# Changing a nanobody against a Cronobacter DUF2384 protein

The target, a Cronobacter DUF2384 domain-containing protein: MKRAGQSSEPAHAVPLQARNRERLDALRQTVLDESRWLSAGEVSLAAGAALKNPSATANRWKQAGKVFALPVNGKDRYPAWAFDEGGQPLPSLKSILALFREKTPWTIALWFHSPNAWLGGEKPKDRLKADPQAVLDAAKAEAEGPMHG

The starting nanobody: DVQLVESGGGLVQPGGSLRLSCAASGRTVSDYIMGWFRQAPGKAREFVVAISPEDVIADAVSLEGRFTISRDNAKNTVYLQINSLRPEDTAVYYCASTDRRSGLYLDRVDYWDYWGQGTLVTVSS

Predicted structure:
């Protein structure tokens, strides 16, 4: 119940915008804490790519929709769970990201880091390698599901 | 036989800066991935920053870029510059090296083959 515009107890009220910002910051910090977020150089090194232009590999994959980047402090960061042991993007990720082209990078990151009912309460990032089809199906449900807006 | 010896720890005030050193013997610091970890009281050892032979920098994004690694190949020494020190940066700081070449698992302690003894950094509150 919002009390900001009512004769509520002002000394105990926190403005709605301040509470929502605090919750968003906490959710974002959880995302940053729960995964390893690689620089473009780390992505290139993991892939065994020539490092003459160390950001080129990650940028190419991002532009091709094979991975997504989370902007952190003005730099693109890539989640380690998006890559196989050889440093290549997981094959299923492109199809999943295509369903999310209208979402911001933070919305995508939060979806992958949130318990998902279609996955029995498991987080999509944790299920992606073992059962990529299940994660794709959960992403389809997210893209089609509740009312937009 | 690889040895890594950290130095430069001590007591510092919040907002200050500190430079840690890691003198290596038994391997050339420019030929291997070199890194820094830290362990606060009661917490797991956590990855801070690393540098590869190709000068690729790996960092922990949650540490907000306040930690900078560099090396001096002539002295066979790796450095950690810590800026804008906060009380939560209080920890034992460890230098480490790995024979591995991939940057994908640098946050895993078991990925690293050689460790120094650590140097204590205390940030007063």
């Amino acid at each position: 119940m919002k009390r900001a515009g009512q004769s509520s107890e002002p000394a105990h009220a926190v403005p709605l915008q301040a509470r929502n910002r605090e919750r968003l910051d906490a959710l974002r910090q959880t995302v940053l804490d729960e995964s390893r977020w690689l620089s473009a150089g780390e992505v290139s090194l993991a892939a065994g790519a020539a490092l003459k232009n160390p950001s080129a590999t990650a940028n190419r994959w991002k532009q091709a929709g094979k991975v997504f980047a989370l902007p952190v402090n003005g730099k693109d960061r890539y989640p380690a769970w998006a890559f196989d042991e050889g440093g290549q993007p997981l094959p299923s990720l492109k199809s999943i990201l295509a369903l999310f082209r209208e979402k911001t990078p933070w919305t995508i990151a939060l979806w992958f880091h949130s318990p998902n009912a279609w996955l029995g309460g498991e987080k999509p990032k944790d299920r992606l390698k073992a059962d990529p089809q299940a994660v794709l199906d959960a992403a389809k449900a997210e893209a089609e599901g509740p009312m937009h807006g | 036989d690889v040895q890594l010896v950290e130095s430069g720890g001590g007591l510092v005030q919040p907002g200050g800066s500190l430079r840690l050193s890691c003198a290596a013997s038994g391997r050339t610091v420019s030929d291997y991935i070199m890194g820094w970890f830290r362990q606060a009281p009661g917490k797991a050892r956590e990855f801070v920053v690393a540098i590869s032979p190709e000068d690729v920098i790996a960092d922990a994004v949650s540490l907000e870029g306040r930690f900078t690694i560099s090396r001096d190949n002539a002295k066979n020494t790796v450095y950690l510059q810590i800026n804008s020190l906060r009380p939560e940066d209080t920890a034992v700081y460890y230098c480490a090296s790995t024979d591995r070449r991939s940057g994908l698992y640098l946050d895993r302690v078991d990925y690293w083959d050689y460790w120094g003894q650590g140097t204590l950094v205390t940030v007063s509150s």

The target site combines helical residues (Gly41, Glu42, Leu45, Ala46, Ala80), loop residues (Arg36, Leu51, Phe83) and Arg77 on a strand. The binder approaches it mainly through its CDR2 and CDR3 loops. Numbering is sequential along each chain, not by an antibody scheme.

All structures and binding effects here are computed from modelled interfaces, not measured. Each mutant changes the best binder so far, called the template, and is compared with it.

## Arginine 101 to lysine, serine 102 to methionine

Q: In CDR3, Arg101 grazes target Leu45 and Ser102 grazes target Ala46. What is the predicted verdict on these changes?

A: Beneficial, and this mutant becomes the template. Lys101 makes no steady contact, but Met102 and binder Glu54 now pack against target Leu45. Burying that leucine plausibly helps, though neither change is tested alone.

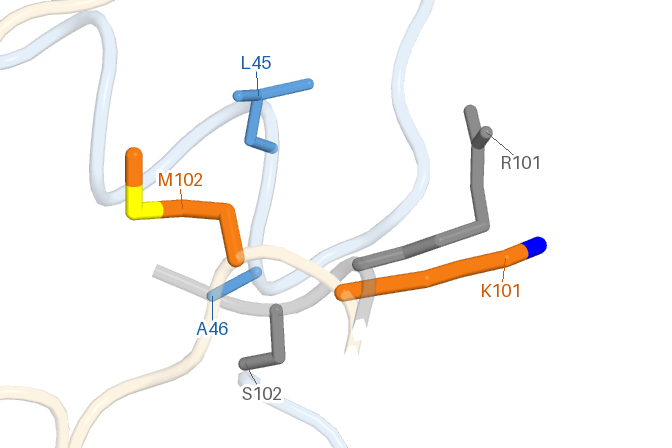
Arginine 101 to lysine and serine 102 to methionine near target Leu45 and Ala46, with old side chains gray, new ones orange and target residues blue. In every panel, a dashed line is a polar contact in that particular model; the text counts only contacts that most of the models share.

## Isoleucine 57 to threonine, methionine 102 to phenylalanine, aspartate 110 to glutamate

Q: Ile57 in CDR2 brushes target Ser39 and Glu42, Met102 rests on target Leu45, and Asp110 in CDR3 has no steady partner. True or false: this mutant is predicted to bind less well?

A: True, so the template stays. The binder shifts: Phe102 lies against target Gly48 and Gly86, Thr57 grazes Gly41, and Glu110 remains free. Binder Glu54 loses target Leu45 and Leu51, which new packing elsewhere apparently cannot offset.

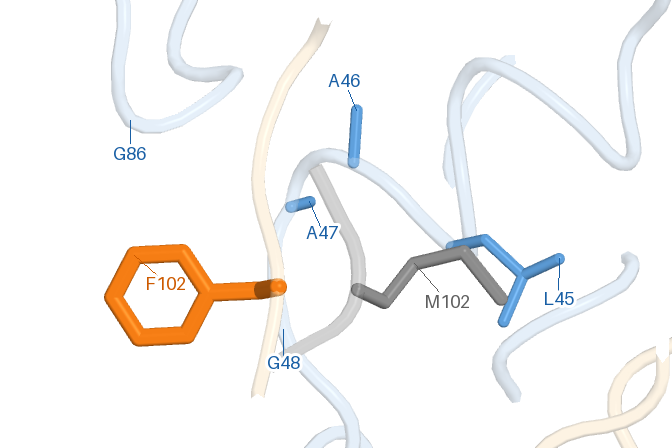
Methionine 102 to phenylalanine near target Leu45, Gly48 and Gly86, with the old binder laid onto the new pose.

## Serine 52 to proline, alanine 58 to proline

Q: In CDR2, Ser52 skims target Leu45 and Ala58 sits against target Glu42. What effect on binding is expected?

A: A large decline, with no reliable pose. Proline restricts the backbone and removes an amide hydrogen, so these changes may distort the loop.

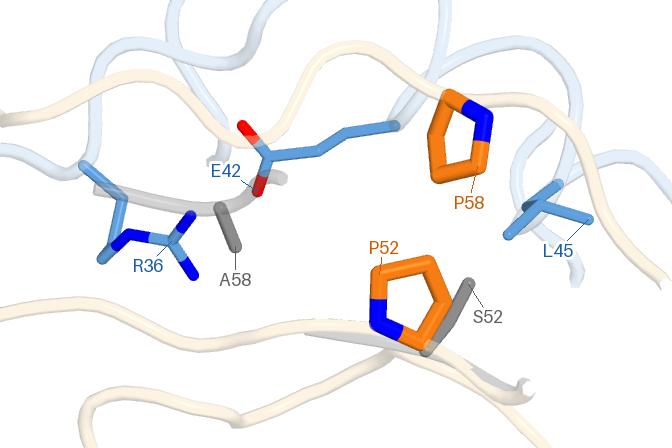
Serine 52 and alanine 58 to proline, overlaid on the template's pose near target Arg36, Glu42 and Leu45.

## Glutamate 54 to leucine, leucine 104 to tyrosine

Q: Glu54 in CDR2 packs against target Leu45 and Leu51. Leu104 in CDR3 meets target Phe83 and makes a backbone hydrogen bond to target Arg36. Does the modelled complex tighten or loosen?

A: It loosens greatly, and the binder's placement becomes uncertain. Both old side chains may fit their sites closely, so hydrophobic or aromatic character alone is perhaps not enough.

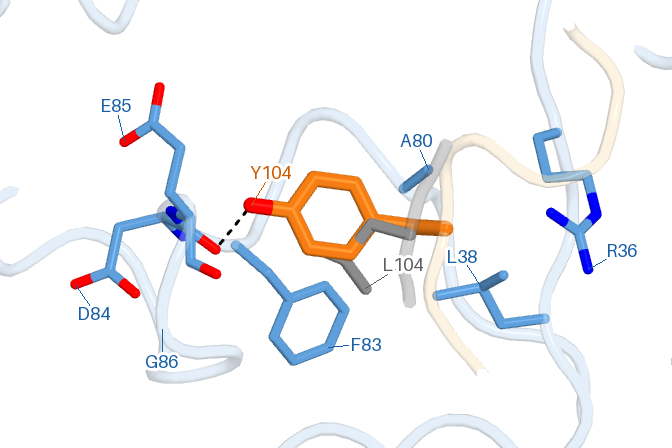
Leucine 104 to tyrosine near target Arg36, Ala80 and Phe83.

## Valine 56 to arginine, aspartate 59 to serine

Q: In CDR2, Val56 nestles against target Gly41, Glu42 and Leu45. Asp59 forms a salt bridge with target Arg77, despite lying near the like-charged Glu42. Does predicted binding go down?

A: Yes, steeply, and no convincing pose emerges. Serine cannot form the salt bridge, and arginine probably fits poorly where compact valine sits.

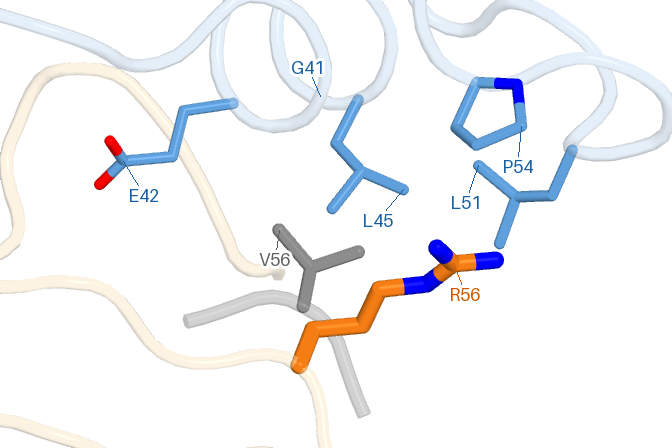
Valine 56 to arginine near target Gly41, Glu42, Leu45 and Leu51.

## Valine 56 to lysine, leucine 104 to glutamine

Q: Val56 covers target Gly41, Glu42 and Leu45, while Leu104 contacts target Phe83 and Arg36. What verdict does the prediction give?

A: Strongly detrimental, without a dependable pose. Both changes put polar groups at hydrophobic contacts, a likely cost even with target Glu42 near the lysine.

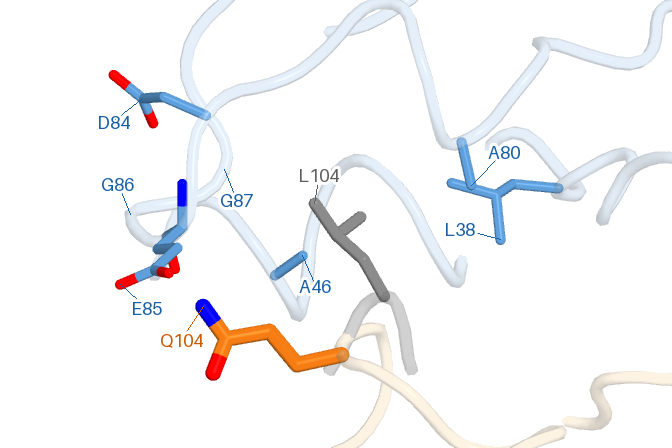
Leucine 104 to glutamine, overlaid on the template's pose near target Leu38, Ala46 and Ala80.

## Serine 52 to proline, isoleucine 57 to glutamine, alanine 58 to glutamine

Q: Ser52 lightly touches target Leu45, Ile57 brushes Ser39 and Glu42, and Ala58 packs against Glu42. True or false: predicted binding suffers?

A: True, severely, and the model cannot place the binder with confidence. Pro52 is again a suspect, although glutamine could also crowd the space that Ala58 occupies.

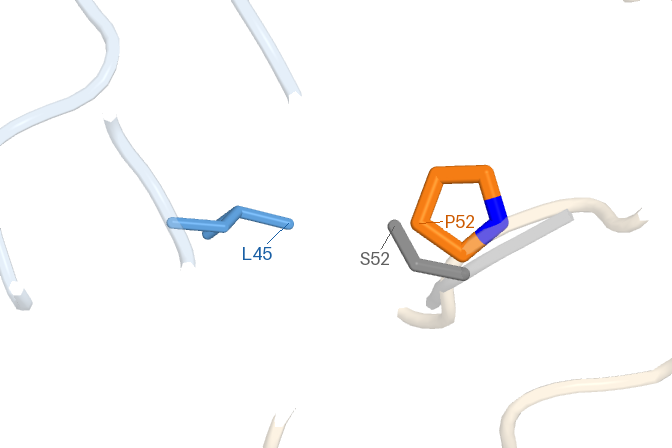
Serine 52 to proline, overlaid on the template's pose beside target Leu45.

## Isoleucine 33 to threonine, leucine 106 to proline, tryptophan 112 to tyrosine

Q: Ile33 in CDR1 and Trp112 in CDR3 have no steady target contact, and Leu106 in CDR3 grazes target Arg36. In short, what effect is expected?

A: Enhanced binding is expected, making this the new template. Thr33 and Tyr112 stay clear of the target, while Pro106 brushes Arg36 and Glu42. Binder Tyr105 now packs against target Arg36 and Ala80, and Asp59 gains a backbone hydrogen bond to Arg36. The changes may act indirectly by settling the loops.

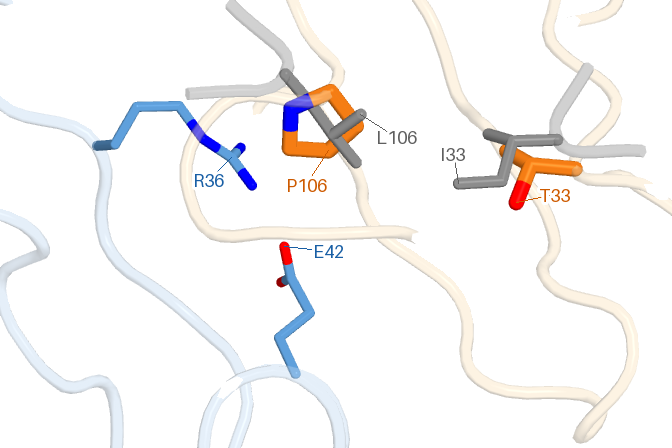
Leucine 106 to proline and isoleucine 33 to threonine, with target Arg36 and Glu42.

## Isoleucine 57 to tyrosine, leucine 104 to alanine, aspartate 107 to glutamate

Q: Ile57 skims target Ser39 and Glu42. In CDR3, Leu104 now packs against target Ala46 and Phe83, and Asp107 against target Arg36. Is the computed complex tighter or looser?

A: Much looser, with no trustworthy pose. Alanine probably leaves leucine's space underfilled, though the other changes may contribute.

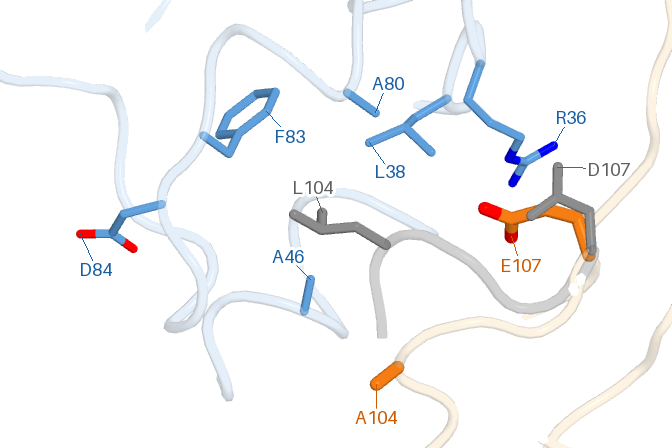
Leucine 104 to alanine and aspartate 107 to glutamate, overlaid on the template's pose near target Arg36, Ala46 and Phe83.

## Serine 52 to glycine, proline 106 to methionine

Q: Ser52 grazes target Leu45, and Pro106 grazes target Arg36 and Glu42. Does predicted binding fall?

A: Yes, sharply. Gly52 has no steady contact, while Met106 keeps proline's light ones. Binder Glu54 loses target Leu45, Leu104 loses Phe83, and Asp59 loses its hydrogen bond to Arg36. The old residues may hold both loops in shape.

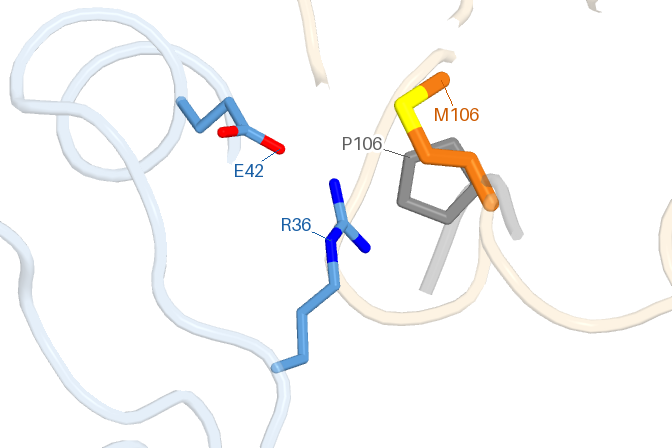
Proline 106 to methionine near target Arg36 and Glu42.

## Glutamate 54 to aspartate, valine 56 to leucine, aspartate 107 to glutamate

Q: Glu54 leans on target Leu45, Val56 on Gly41, Glu42 and Leu45, and Asp107 on Arg36. What is the computed verdict?

A: Highly detrimental, leaving the pose unresolved. Each change preserves chemical character but alters length, suggesting that exact fit matters at one or more of these positions.

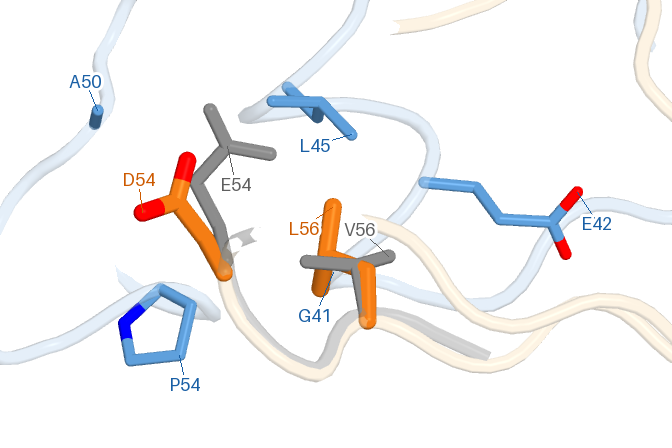
Valine 56 to leucine and glutamate 54 to aspartate, overlaid on the template's pose near target Gly41, Glu42 and Leu45.

## Leucine 104 to phenylalanine, aspartate 107 to glycine

Q: Leu104 sits against target Ala46 and Phe83, and Asp107 against target Arg36. True or false: this mutant is expected to bind less well than the template?

A: True. The binder moves, with Phe104 making backbone-to-backbone hydrogen bonds to target Leu45 and Ala46, and Gly107 brushing Glu42. These and other new contacts seemingly fail to repay the losses in CDR2, where Glu54 leaves target Leu45, Val56 leaves Glu42, and Asp59 loses its bond to Arg36.

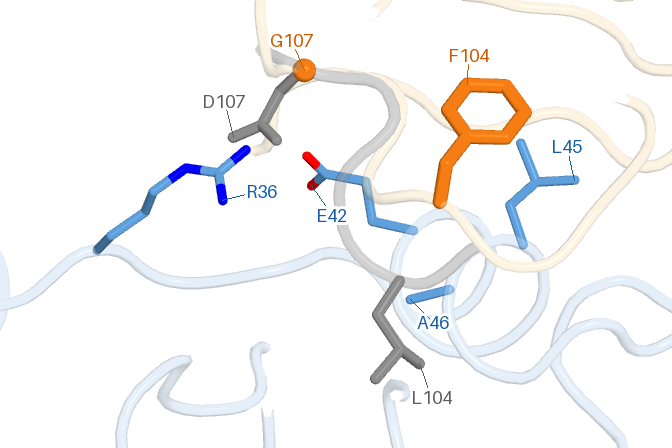
Leucine 104 to phenylalanine and aspartate 107 to glycine near target Arg36, Glu42, Leu45 and Ala46, with the old binder laid onto the new pose.

## Glutamate 54 to methionine, valine 56 to serine

Q: Both old residues pack against target Leu45, and Val56 also meets Gly41 and Glu42. How is binding expected to respond?

A: It is expected to diminish greatly, and no reliable pose appears. Serine offers less nonpolar surface than valine, while methionine keeps glutamate's approximate length but loses its charge. Either could matter.

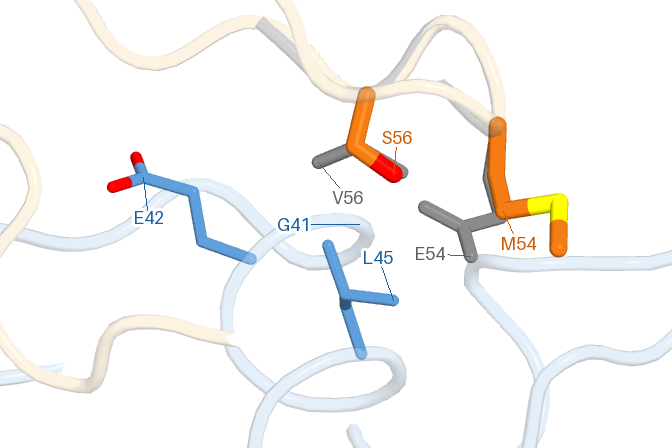
Valine 56 to serine and glutamate 54 to methionine, overlaid on the template's pose near target Gly41, Glu42 and Leu45.

## Glutamate 54 to phenylalanine, aspartate 59 to glutamate

Q: Glu54 rests on target Leu45. Asp59 bonds to target Arg36 and pairs with Arg77, close to Glu42. Do these changes tighten or loosen the modelled complex?

A: They loosen it drastically, and the placement is doubtful. The ring may fit poorly beside target Leu45, or the longer acid may miss Arg77.

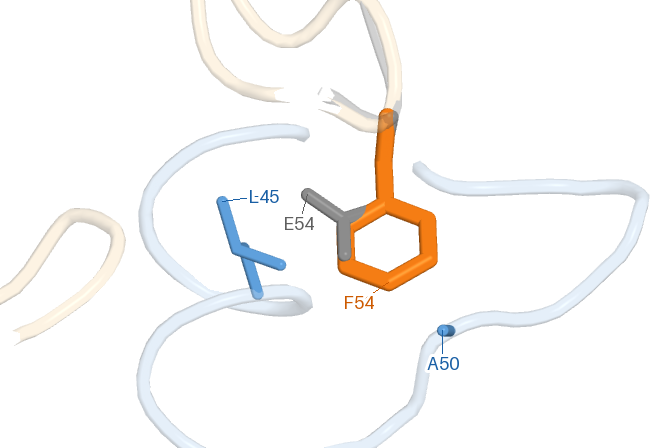
Glutamate 54 to phenylalanine, overlaid on the template's pose near target Leu45 and Ala50.

## Tyrosine 32 to leucine, aspartate 55 to glycine

Q: Neither Tyr32 in CDR1 nor Asp55 in CDR2 steadily touches the target. Does predicted binding go down?

A: No, it goes up, and this mutant becomes the template. Neither new residue makes steady contact, so direct interactions do not explain the gain. Glycine might ease a turn in CDR2.

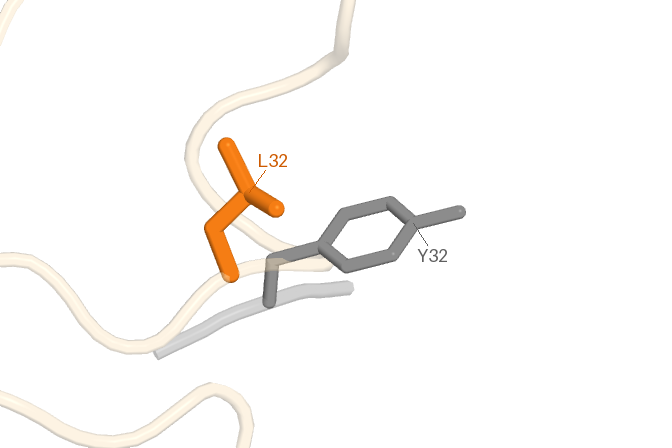
Tyrosine 32 to leucine, with no target residue close enough to draw.

## The resulting design

The best design overall: DVQLVESGGGLVQPGGSLRLSCAASGRTVSDLTMGWFRQAPGKAREFVVAISPEGVIADAVSLEGRFTISRDNAKNTVYLQINSLRPEDTAVYYCASTDRKMGLYPDRVDYYDYWGQGTLVTVSS

It carries Leu32, Thr33, Gly55, Lys101, Met102, Pro106 and Tyr112. It is predicted to bind far better than the start, through a confidently modelled interface.

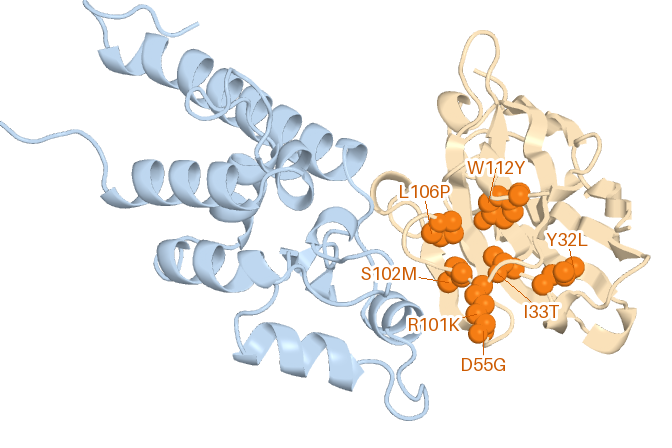
The whole final complex, with the target pale blue, the binder pale orange and side chains that differ from the start as orange spheres.

## What this target wants

The predictions favor close packing around target Leu45 by binder Glu54, compact Val56 and flexible Met102. They also favor small Ala58 against target Glu42, and Leu104 against target Ala46 and Phe83. Short acids suit the target's arginines, with Asp59 pairing with Arg77 and Asp107 with Arg36. Binder Tyr105 covers target Arg36 and Ala80, while framework Val61 packs against target Leu32, Trp37 and Arg77.

Ser52 and Pro106 appear worth keeping, perhaps for loop shape. The predictions discourage prolines in CDR2, a ring at 102, and altered size or polarity at 54, 56, 59, 104 and 107. Because changes always come in groups, these preferences remain inferences. Every predicted gain comes from changing residues with little or no target contact while leaving the established anchors in place.